# Designing an Antibody Fv Against a Basic Patch on an AbiEi-Family Antitoxin

How does a binder hold a surface crowded with positive charge? The target is the AbiEi family antitoxin domain-containing protein from Corynebacterium hesseae, and its site gathers Arg10, Lys16, Arg20, Arg30, Arg33 and Arg82 around small patches such as Ala7 and Leu84. Acids can pair with the charges, but long arginine side chains also offer surface to pack against.

The structures here are computed, and so are the effects, judged by how a structure prediction model scores one interface against another; nothing is measured.

Target: MKAWTTAELREMGLSKEAIRRKLRAGKLFRVHRGIYSDEWSPLAVARALAHGLSRIHFTGKTAREIHLGRKLTFPLEAEGPRTLKGKNFEVTHSRLSATTKVNDLPVVQVLWAARRLAGLESLVLRPS

Starting design, an antibody Fv with chains VH and VL: VH: QVQLQESGPGLVAPSQSLSITCTVSGFSLTDYDVNWVRQPPGKGLEWLGMITEDGDTYYNSALKSRLSISKDNSKSQVFLKMNSLHTDDTARYYCARDELEGFDYWGQGTTLTVSS VL: DIVLTQSPASLSASVGETVTITCRASGNIKKALAWYQQKQGKSPQLLVYYASKLADGVPSRFSGSGSGTQYSLKINSLQPEDFGSYYCQHLDSDGATFGGGTKLEIK

In silico complex, binder last:
């Protein structure tokens, strides 16, 4: 599964109309404004969001699914520099968190999630 | 030929609401995003918000509580509403087409003066 | 939120000179940066997108460059029609922000 920004598709030589044709044909999926994937699944969407949005990382139930090696489910939960709601995901505004990569996805560290649970009641259900 | 044209009230009293219409031609609102930008006299450009081809809206975080953007695809119109006006909202208001790379076409802008 | 710091705020230059305007981002914006020219009393016009690509119809004396947090607009061999204000802009998937602008005065 591959993900692109609009800039990357244009650098590959696709015109804006070519992008629209691929979307209509089901050969490309619009994950969010300016962010595309060649597949539609929670994992493909997670990879596309991580590729196209600045400084996001997965948190909450999505972080638990990633760390446990479980199948991801919508909606995806992430943190980043701006609050953002999409159809299948939510980014909450957050300061920098301790993060790592699991399965090539940026995700809060297990120890960071535990410390957040100690400081934030909403995270009490997220042990490693 | 791509065109955008703003129309608005010109003069509004403080605490009232602003409503500006952007009428577009030469493209479909289902194919492009439209952005709103303002420019106070003698000052720089400030992005206000946008409505996407799919109808999703995004706003400048500092102004989000006062802004509402909507559109009517069949009438080729985009609407900006701003509540609780104050004199600092005096500016020229533009709508602009977004090709996902930059704002390639702009309207001429319409001036709003907020004065008692 | 990304903040763009544009410099200088103003500059004067003679016809035929080369000038450079800079735009610094508060975080890595991955070349998602555009440049606009605004002549007195007119709407802004797109000059550059994706940091370095010229918009259609823009003279080749304009060029954009940069990556990460540092971006520049260069104008070679200034012409009388180049005076006005210049703005950098960051675009992302859910919004935009503008730099503070640079006023270019031609002597």

Residues are numbered sequentially along each chain. Each mutant is built on the running best, which at first is this starting design.

## VH Y58H, VL Y50G and VL S93D

What happens when histidine replaces VH Tyr58 in CDR-H2, glycine replaces VL Tyr50 in CDR-L2, and aspartate replaces VL Ser93 in CDR-L3?

The mutant ranks worse, so the running best stays. Beforehand, Tyr58 packs against target Leu84 and Tyr50 against target Ala7, while Ser93 makes only slight contact with the target. The new contacts can't be modelled reliably. Losing two large tyrosine side chains may contribute, but the edits aren't separated.

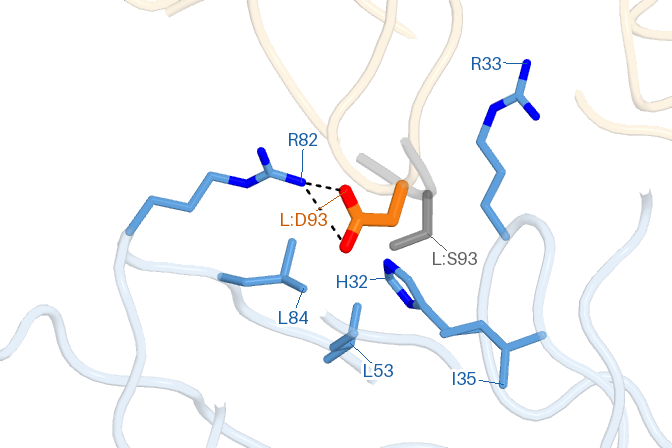
VL S93D, with the old side chain gray, the new one orange and target residues including His32, Arg33 and Arg82 blue. Throughout, dashed lines are the polar contacts of just the one model drawn; only those that persist from model to model count as bonds in the text.

## VH D31N, VL Y49W and VL D92N

Can asparagine stand in for VH Asp31 in CDR-H1 and VL Asp92 in CDR-L3, while tryptophan replaces the framework residue VL Tyr49?

This combination is predicted to impair binding and is dropped. Asp92 starts with a salt bridge to target Arg82 and a backbone hydrogen bond to Arg33; Asp31 and Tyr49 only graze Arg20 and Arg10. The edited interface has no dependable model. Neutral asparagine cannot keep the salt bridge, a plausible part of the loss.

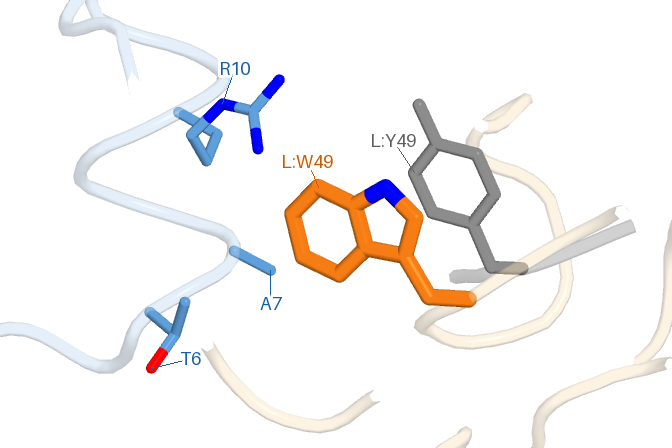
VL Y49W beside target Thr6, Ala7 and Arg10.

## VH D33F, VH E53L and VH L100F

Would a greasier VH surface suit the site, with phenylalanine at 33 in CDR-H1, leucine at 53 in CDR-H2 and phenylalanine at 100 in CDR-H3?

Together the three edits are computed to be unfavorable, and none is kept. Before them, Asp33 forms a salt bridge with target Arg33, Glu53 pairs with and packs against Arg30, and Leu100 packs on Arg33. No trustworthy contacts are available afterward. Phenylalanine at 33 cannot pair with arginine as aspartate does, which may matter here.

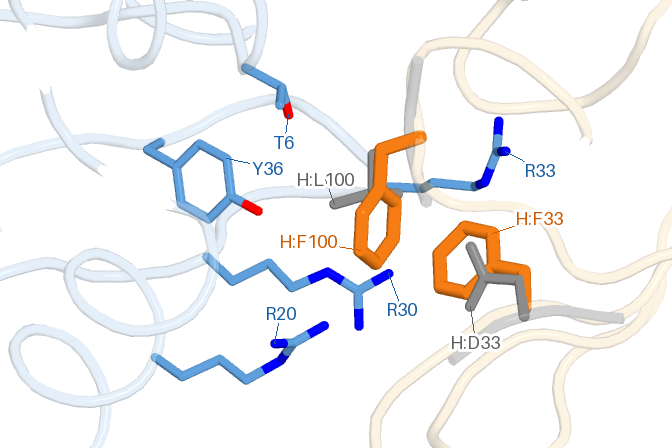
VH L100F and D33F laid onto the earlier design's pose, near target Arg20, Arg30 and Arg33.

## VH E53L

What does the CDR-H2 edit from glutamate to leucine do alone?

It is predicted to improve binding, and leucine 53 joins the running best. The side chain gives up its salt bridge with target Arg30 but still packs against it. Elsewhere, VH Tyr58 gains a side-chain hydrogen bond to the backbone of Lys85, while VH Glu101 loses its salt bridge with Lys16 and VL Lys53 loses one with Glu11. Perhaps nonpolar packing on the arginine side chain is worth more here than the charge pair. With E53L favorable alone, the previous loss more likely lies with D33F, L100F or the combination.

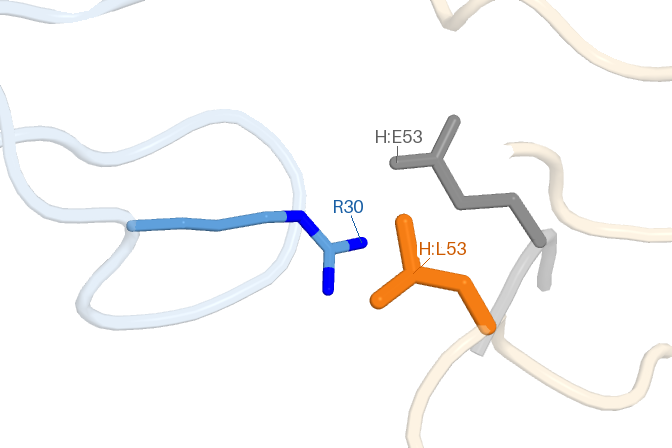
VH E53L beside target Arg30.

## VH Y58K, VH L100A and VL Y50W

Can lysine serve at VH 58, alanine at VH 100 and tryptophan at VL 50?

There is a large predicted loss, and the running best is unchanged. It has Tyr58 packing on target His32 and Leu84 and bonding to the Lys85 backbone, Leu100 packing on Arg33, and VL Tyr50 packing on Ala7. What replaces these contacts is unclear. Lysine lacks tyrosine's aromatic ring, one possible reason, though the blame can't be divided.

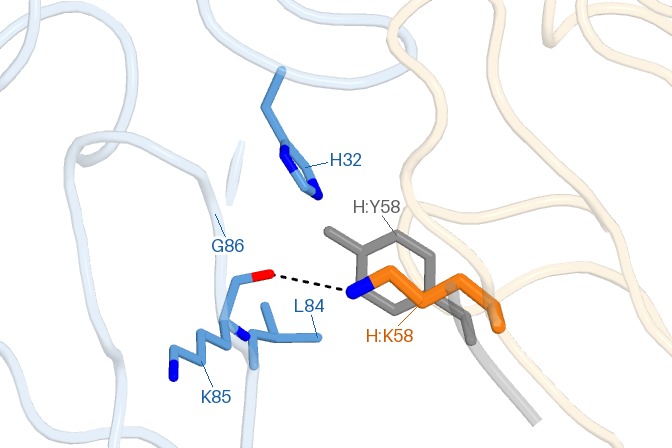
VH Y58K near target His32, Leu84 and Lys85.

## VH D54P, VL Y49M and VL L91I

How does the site respond to proline at VH 54 in CDR-H2, methionine at framework position VL 49, and isoleucine at VL 91 in CDR-L3?

The mutant ranks far worse and is set aside. It replaces Asp54, which has a salt bridge with target Arg30, and Tyr49, which hydrogen-bonds to Arg10; Leu91 only brushes Arg33. The model offers no firm replacement contacts. Neither proline nor methionine carries a charge, so the pairing with Arg30 cannot survive at position 54, a likely cost.

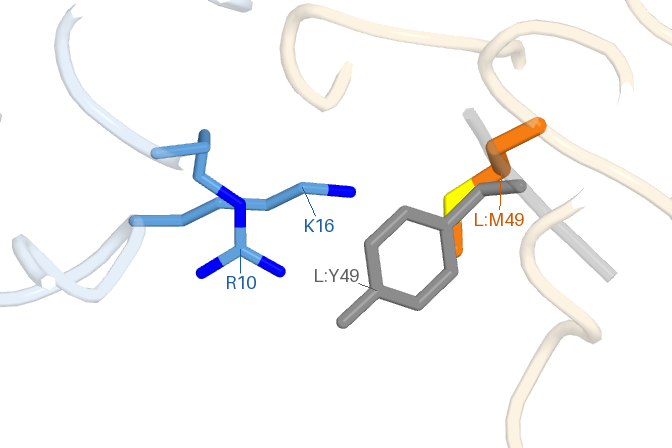
VL Y49M near target Arg10 and Lys16.

## VH L53W, VH L100W and VL S93T

If leucine packs well on arginine, does tryptophan do better at VH 53 and VH 100, with threonine at VL 93?

The set is predicted to be very harmful, and both leucines and the serine stay. Leu53 packs on target Arg30, Leu100 on Arg33, and Ser93 uses its backbone to hydrogen-bond to His32. The edited pose is too uncertain to show what goes wrong; crowding by the larger rings is only a possibility.

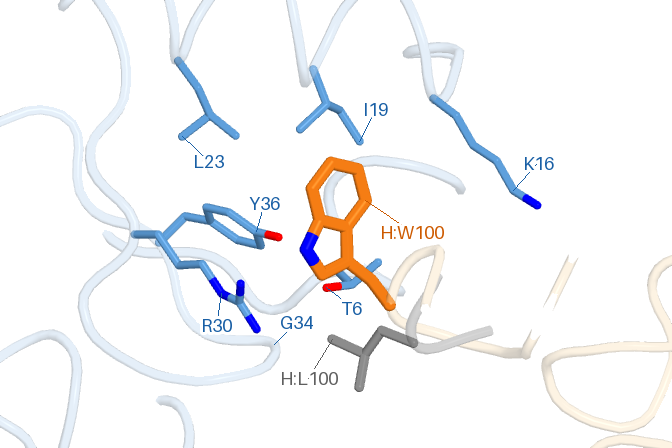
VH L100W among target residues including Thr6, Arg30 and Tyr36.

## VH Y32Q, VH Y58E and VL Y50F

What if glutamine replaces VH Tyr32 in CDR-H1, glutamate takes VH 58, and phenylalanine takes VL 50?

Binding is predicted to be strongly impaired, so all three tyrosines remain. Tyr32 packs on target Arg20, Tyr58 on His32 and Leu84, and Tyr50 on Ala7. The mutant's contacts are not resolved with confidence. Glutamate brings a charge that might suit a basic site, but it lacks the ring that Tyr58 lays on its neighbors, perhaps part of the cost.

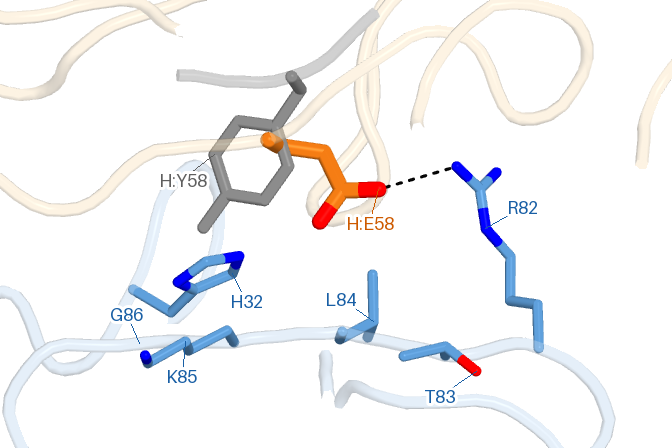
VH Y58E near target His32, Leu84 and Lys85.

## VH E99I, VL S93I and VL D94S

Can isoleucine replace VH Glu99 in CDR-H3 and VL Ser93, with serine at VL 94 in CDR-L3?

The change ranks far worse and goes no further. Glu99 has salt bridges to target Lys16 and Arg20, and Asp94 has one to Arg82 while packing on Leu84. Ser93 contributes its backbone hydrogen bond to His32. The new interface is poorly defined, but isoleucine cannot pair with Lys16 or Arg20, a probable handicap.

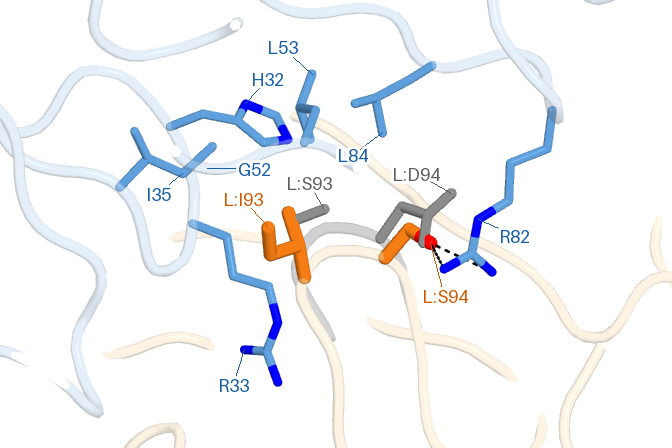
VL S93I and D94S near target His32, Arg82 and Leu84.

## VH L53G, VH D56S and VL S93T

What follows from glycine at VH 53, serine at VH 56 in CDR-H2, and threonine at VL 93?

This mutant is computed to be unfavorable, and the running best holds. Gly53 has no steady contact in place of leucine's packing on target Arg30, probably because it has no side chain to offer. Ser56 and Thr93 make only light contacts, and the Ser93 backbone bond to His32 is gone. Salt bridges from VH Asp54 to Arg30 and VL Asp92 to Arg82 also vanish, as does Tyr58's bond to Lys85. VL Asp94 gains packing on Arg82.

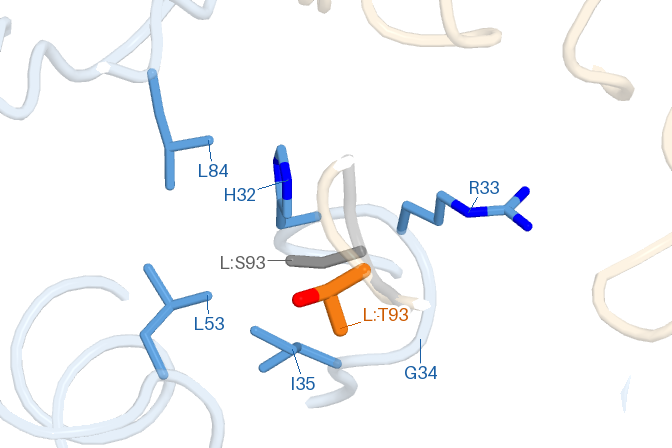
VL S93T near target His32, Arg33 and Leu53.

## VH L100S, VL Y50W and VL L91S

Could serine at VH 100 and VL 91 work alongside tryptophan at VL 50?

A large loss is predicted, and the edits are discarded. Yet there are new contacts: Trp50 packs on target Thr6 and Arg10 instead of Ala7, Ser91 hydrogen-bonds to Arg33, and VH Asp56 packs on Gly86 and bonds to the Lys87 backbone. Against these, Ser100 has only loose contacts where Leu100 packed on Arg33. Serine offers neither leucine's bulk nor a charge, which may count against it.

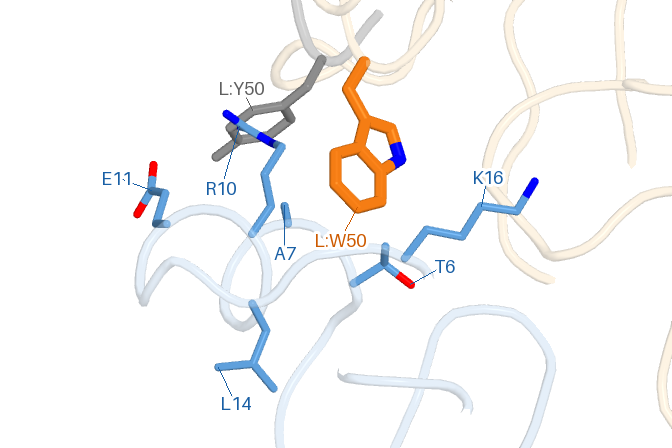
VL Y50W near target Thr6, Ala7 and Arg10.

## VH L53E, VH D54W and VH E99Q

What if glutamate returns at VH 53 while tryptophan replaces Asp54 and glutamine replaces Glu99?

The combination ranks worse and is not adopted. Glu53 regains a salt bridge with target Arg30, and Trp54 packs on Arg30, His32 and Arg33 but loses Asp54's own salt bridge. Gln99 holds Lys16 and Arg20 through hydrogen bonds rather than charge pairs. Two acids become neutral, which may weaken attraction to this basic surface despite the many contacts.

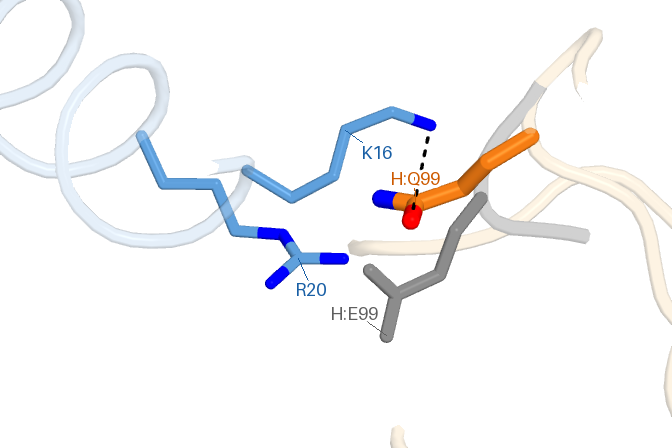
VH E99Q near target Lys16 and Arg20.

## VH E101N, VL Y50I and VL L91V

Can the interface spare the acid at VH 101 in CDR-H3, with isoleucine at VL 50 and valine at VL 91?

The mutant is predicted to be very harmful, so the running best stands. Glu101 has a salt bridge with target Arg10 and packs on Thr6, Arg10 and Lys16; Tyr50 packs on Ala7, and Leu91 touches Arg33 lightly. The replacement contacts remain uncertain. Asparagine's missing charge is a reasonable suspect, but not an isolated one.

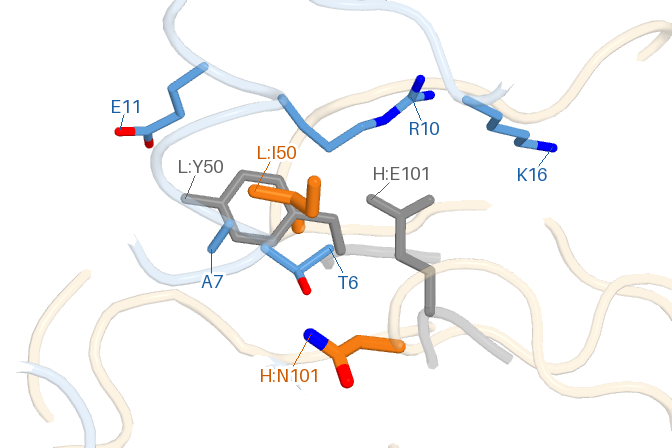
VL Y50I and VH E101N near target Ala7, Arg10 and Lys16.

## VL S93N

What does asparagine do at VL 93 by itself?

It is predicted to be harmless: the mutant ranks about level with the running best, which keeps serine. The backbone hydrogen bond shifts from target His32 to Arg33, while the new side chain bonds to the Arg33 backbone and packs on Leu53. The contacts do not explain why these additions bring no clear gain.

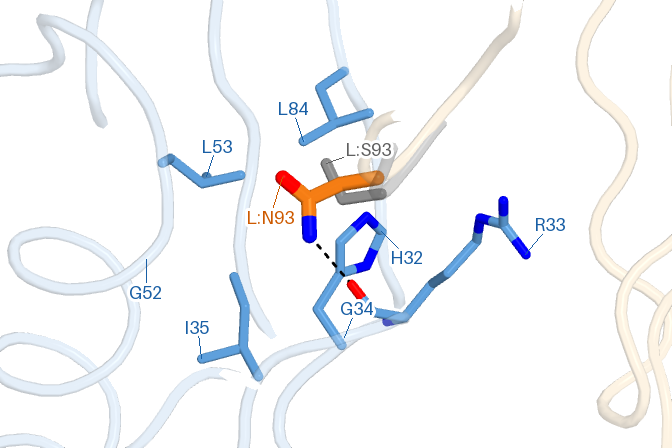
VL S93N near target His32, Arg33 and Leu53.

## VH Y32W, VH D33Y and VH E99Q

Would tryptophan at VH 32, tyrosine at VH 33 and glutamine at VH 99 improve the grip on the arginines?

They are computed to be highly unfavorable together, and none is carried forward. Tyr32 packs on target Arg20, Asp33 has salt bridges to Arg30 and Arg33, and Glu99 has them to Lys16 and Arg20. No reliable new arrangement emerges. The edits remove two negative charges from a basic site, a likely contributor.

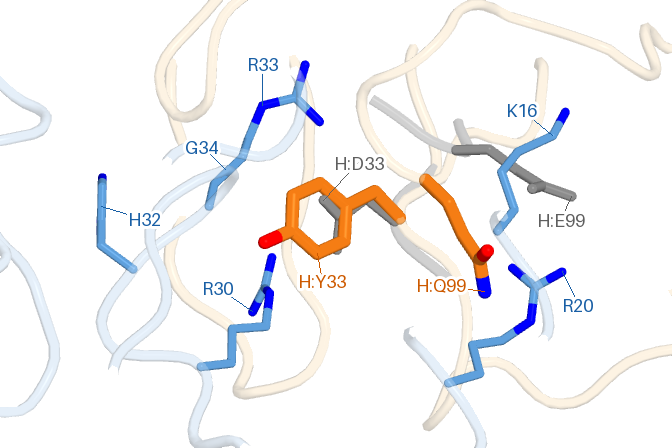
VH D33Y and E99Q laid onto the earlier design's pose, near target Lys16, Arg30 and Arg33.

## VH E99D, VH L100D and VL S93N

What if aspartate occupies both VH 99 and VH 100, with asparagine at VL 93?

The mutant ranks far better, and all three edits enter the running best. Asp99 keeps the salt bridge to target Lys16 but not the one to Arg20. Asp100 trades leucine's packing on Arg33 for salt bridges to Arg20 and Arg30 and hydrogen bonds to Thr6 and Tyr36. Asn93 bonds to the Arg33 backbone and packs on His32 and Leu53. VH Asp104 also gains a salt bridge with Lys16, although VH Asp54 loses Arg30 and VL Asp1 loses Arg82. The added negative charge at 100 plausibly helps. S93N alone is neutral, but E99D and L100D are not separated.

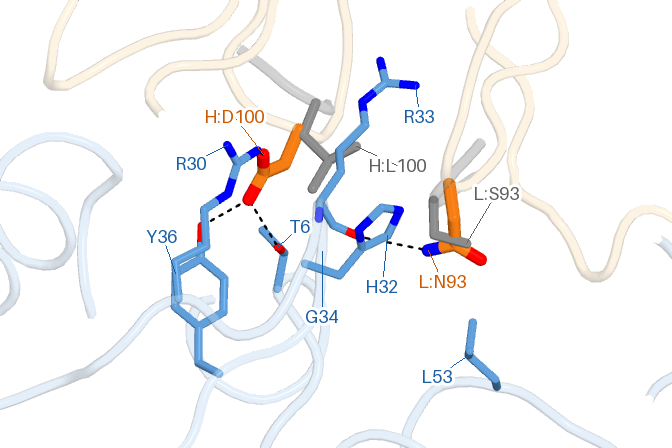
VH L100D and VL S93N near target Arg30, Arg33 and Tyr36.

## VH T52L, VH D56N and VL D94S

Can leucine at VH 52 and asparagine at VH 56, both in CDR-H2, work with serine at VL 94?

Yes: a further gain is predicted, and all three edits are kept. Leu52 packs on target Arg33, where Thr52 merely grazes Arg30. Asn56 bonds to the Lys85 backbone, and Ser94 hydrogen-bonds to Arg82 in place of Asp94's packing on Leu84. VH Tyr58 packs on Leu84, and Asp100 adds a backbone bond to Arg33. Leucine's nonpolar surface may help cover the arginine, but no edit is tested alone.

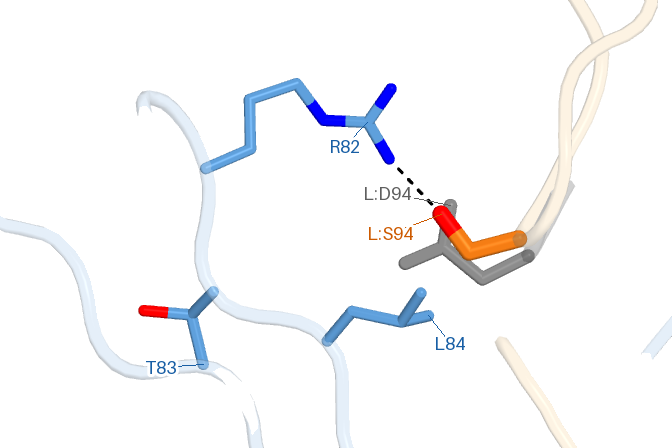
VL D94S near target Arg82, Thr83 and Leu84.

This mutant is the overall best, and it ranks far better than the starting design.

Best design: VH: QVQLQESGPGLVAPSQSLSITCTVSGFSLTDYDVNWVRQPPGKGLEWLGMILLDGNTYYNSALKSRLSISKDNSKSQVFLKMNSLHTDDTARYYCARDDDEGFDYWGQGTTLTVSS VL: DIVLTQSPASLSASVGETVTITCRASGNIKKALAWYQQKQGKSPQLLVYYASKLADGVPSRFSGSGSGTQYSLKINSLQPEDFGSYYCQHLDNSGATFGGGTKLEIK

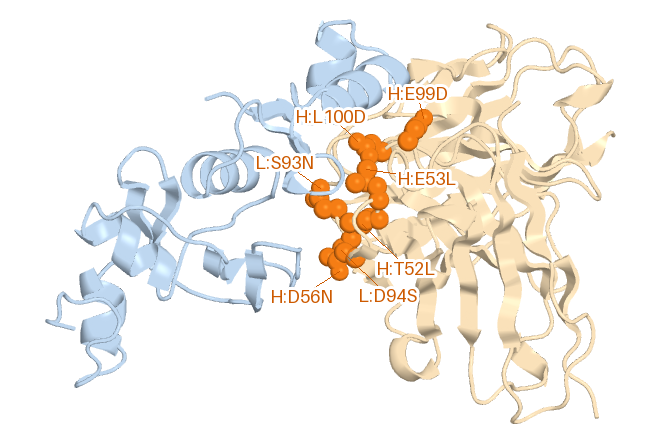
The whole complex, target pale blue and binder pale orange, with side chains that differ from the start as orange spheres.

## What this target wants from a binder

The predictions favor acids placed where they can meet specific basic residues. VH Asp33 faces target Arg30 and Arg33, VH Asp98 faces Arg33, VH Glu101 faces Arg10, and VL Asp92 faces Arg82. Neutral replacements at VH 33, VH 101 and VL 92 appear only in losing mutants, always with other edits; VH 98 is never varied. Aspartates at VH 99 and 100 arrive together in a strong predicted gain, so their shares are unknown.

More acid is not always better. At VH 53, leucine packing on Arg30 beats glutamate, the clearest lesson because that edit is tested alone. Tryptophan and glycine there appear only in losing combinations. Leucine at VH 52 may extend the same nonpolar cover over Arg33.

Tyrosine looks the safest choice at VH 32, VH 58 and VL 50, where every substitute tried sits in a losing mutant, though never by itself. VL 93 tolerates asparagine, while small polar residues at VH 56 and VL 94 depend on their company: serine at each also appears in a losing set.

What to avoid, with that same caution, is trading the acids at VH 33 or 101 for neutral side chains, or giving up the tyrosines. VH Arg97, close to target Lys16, places like charges together and remains an untested concern.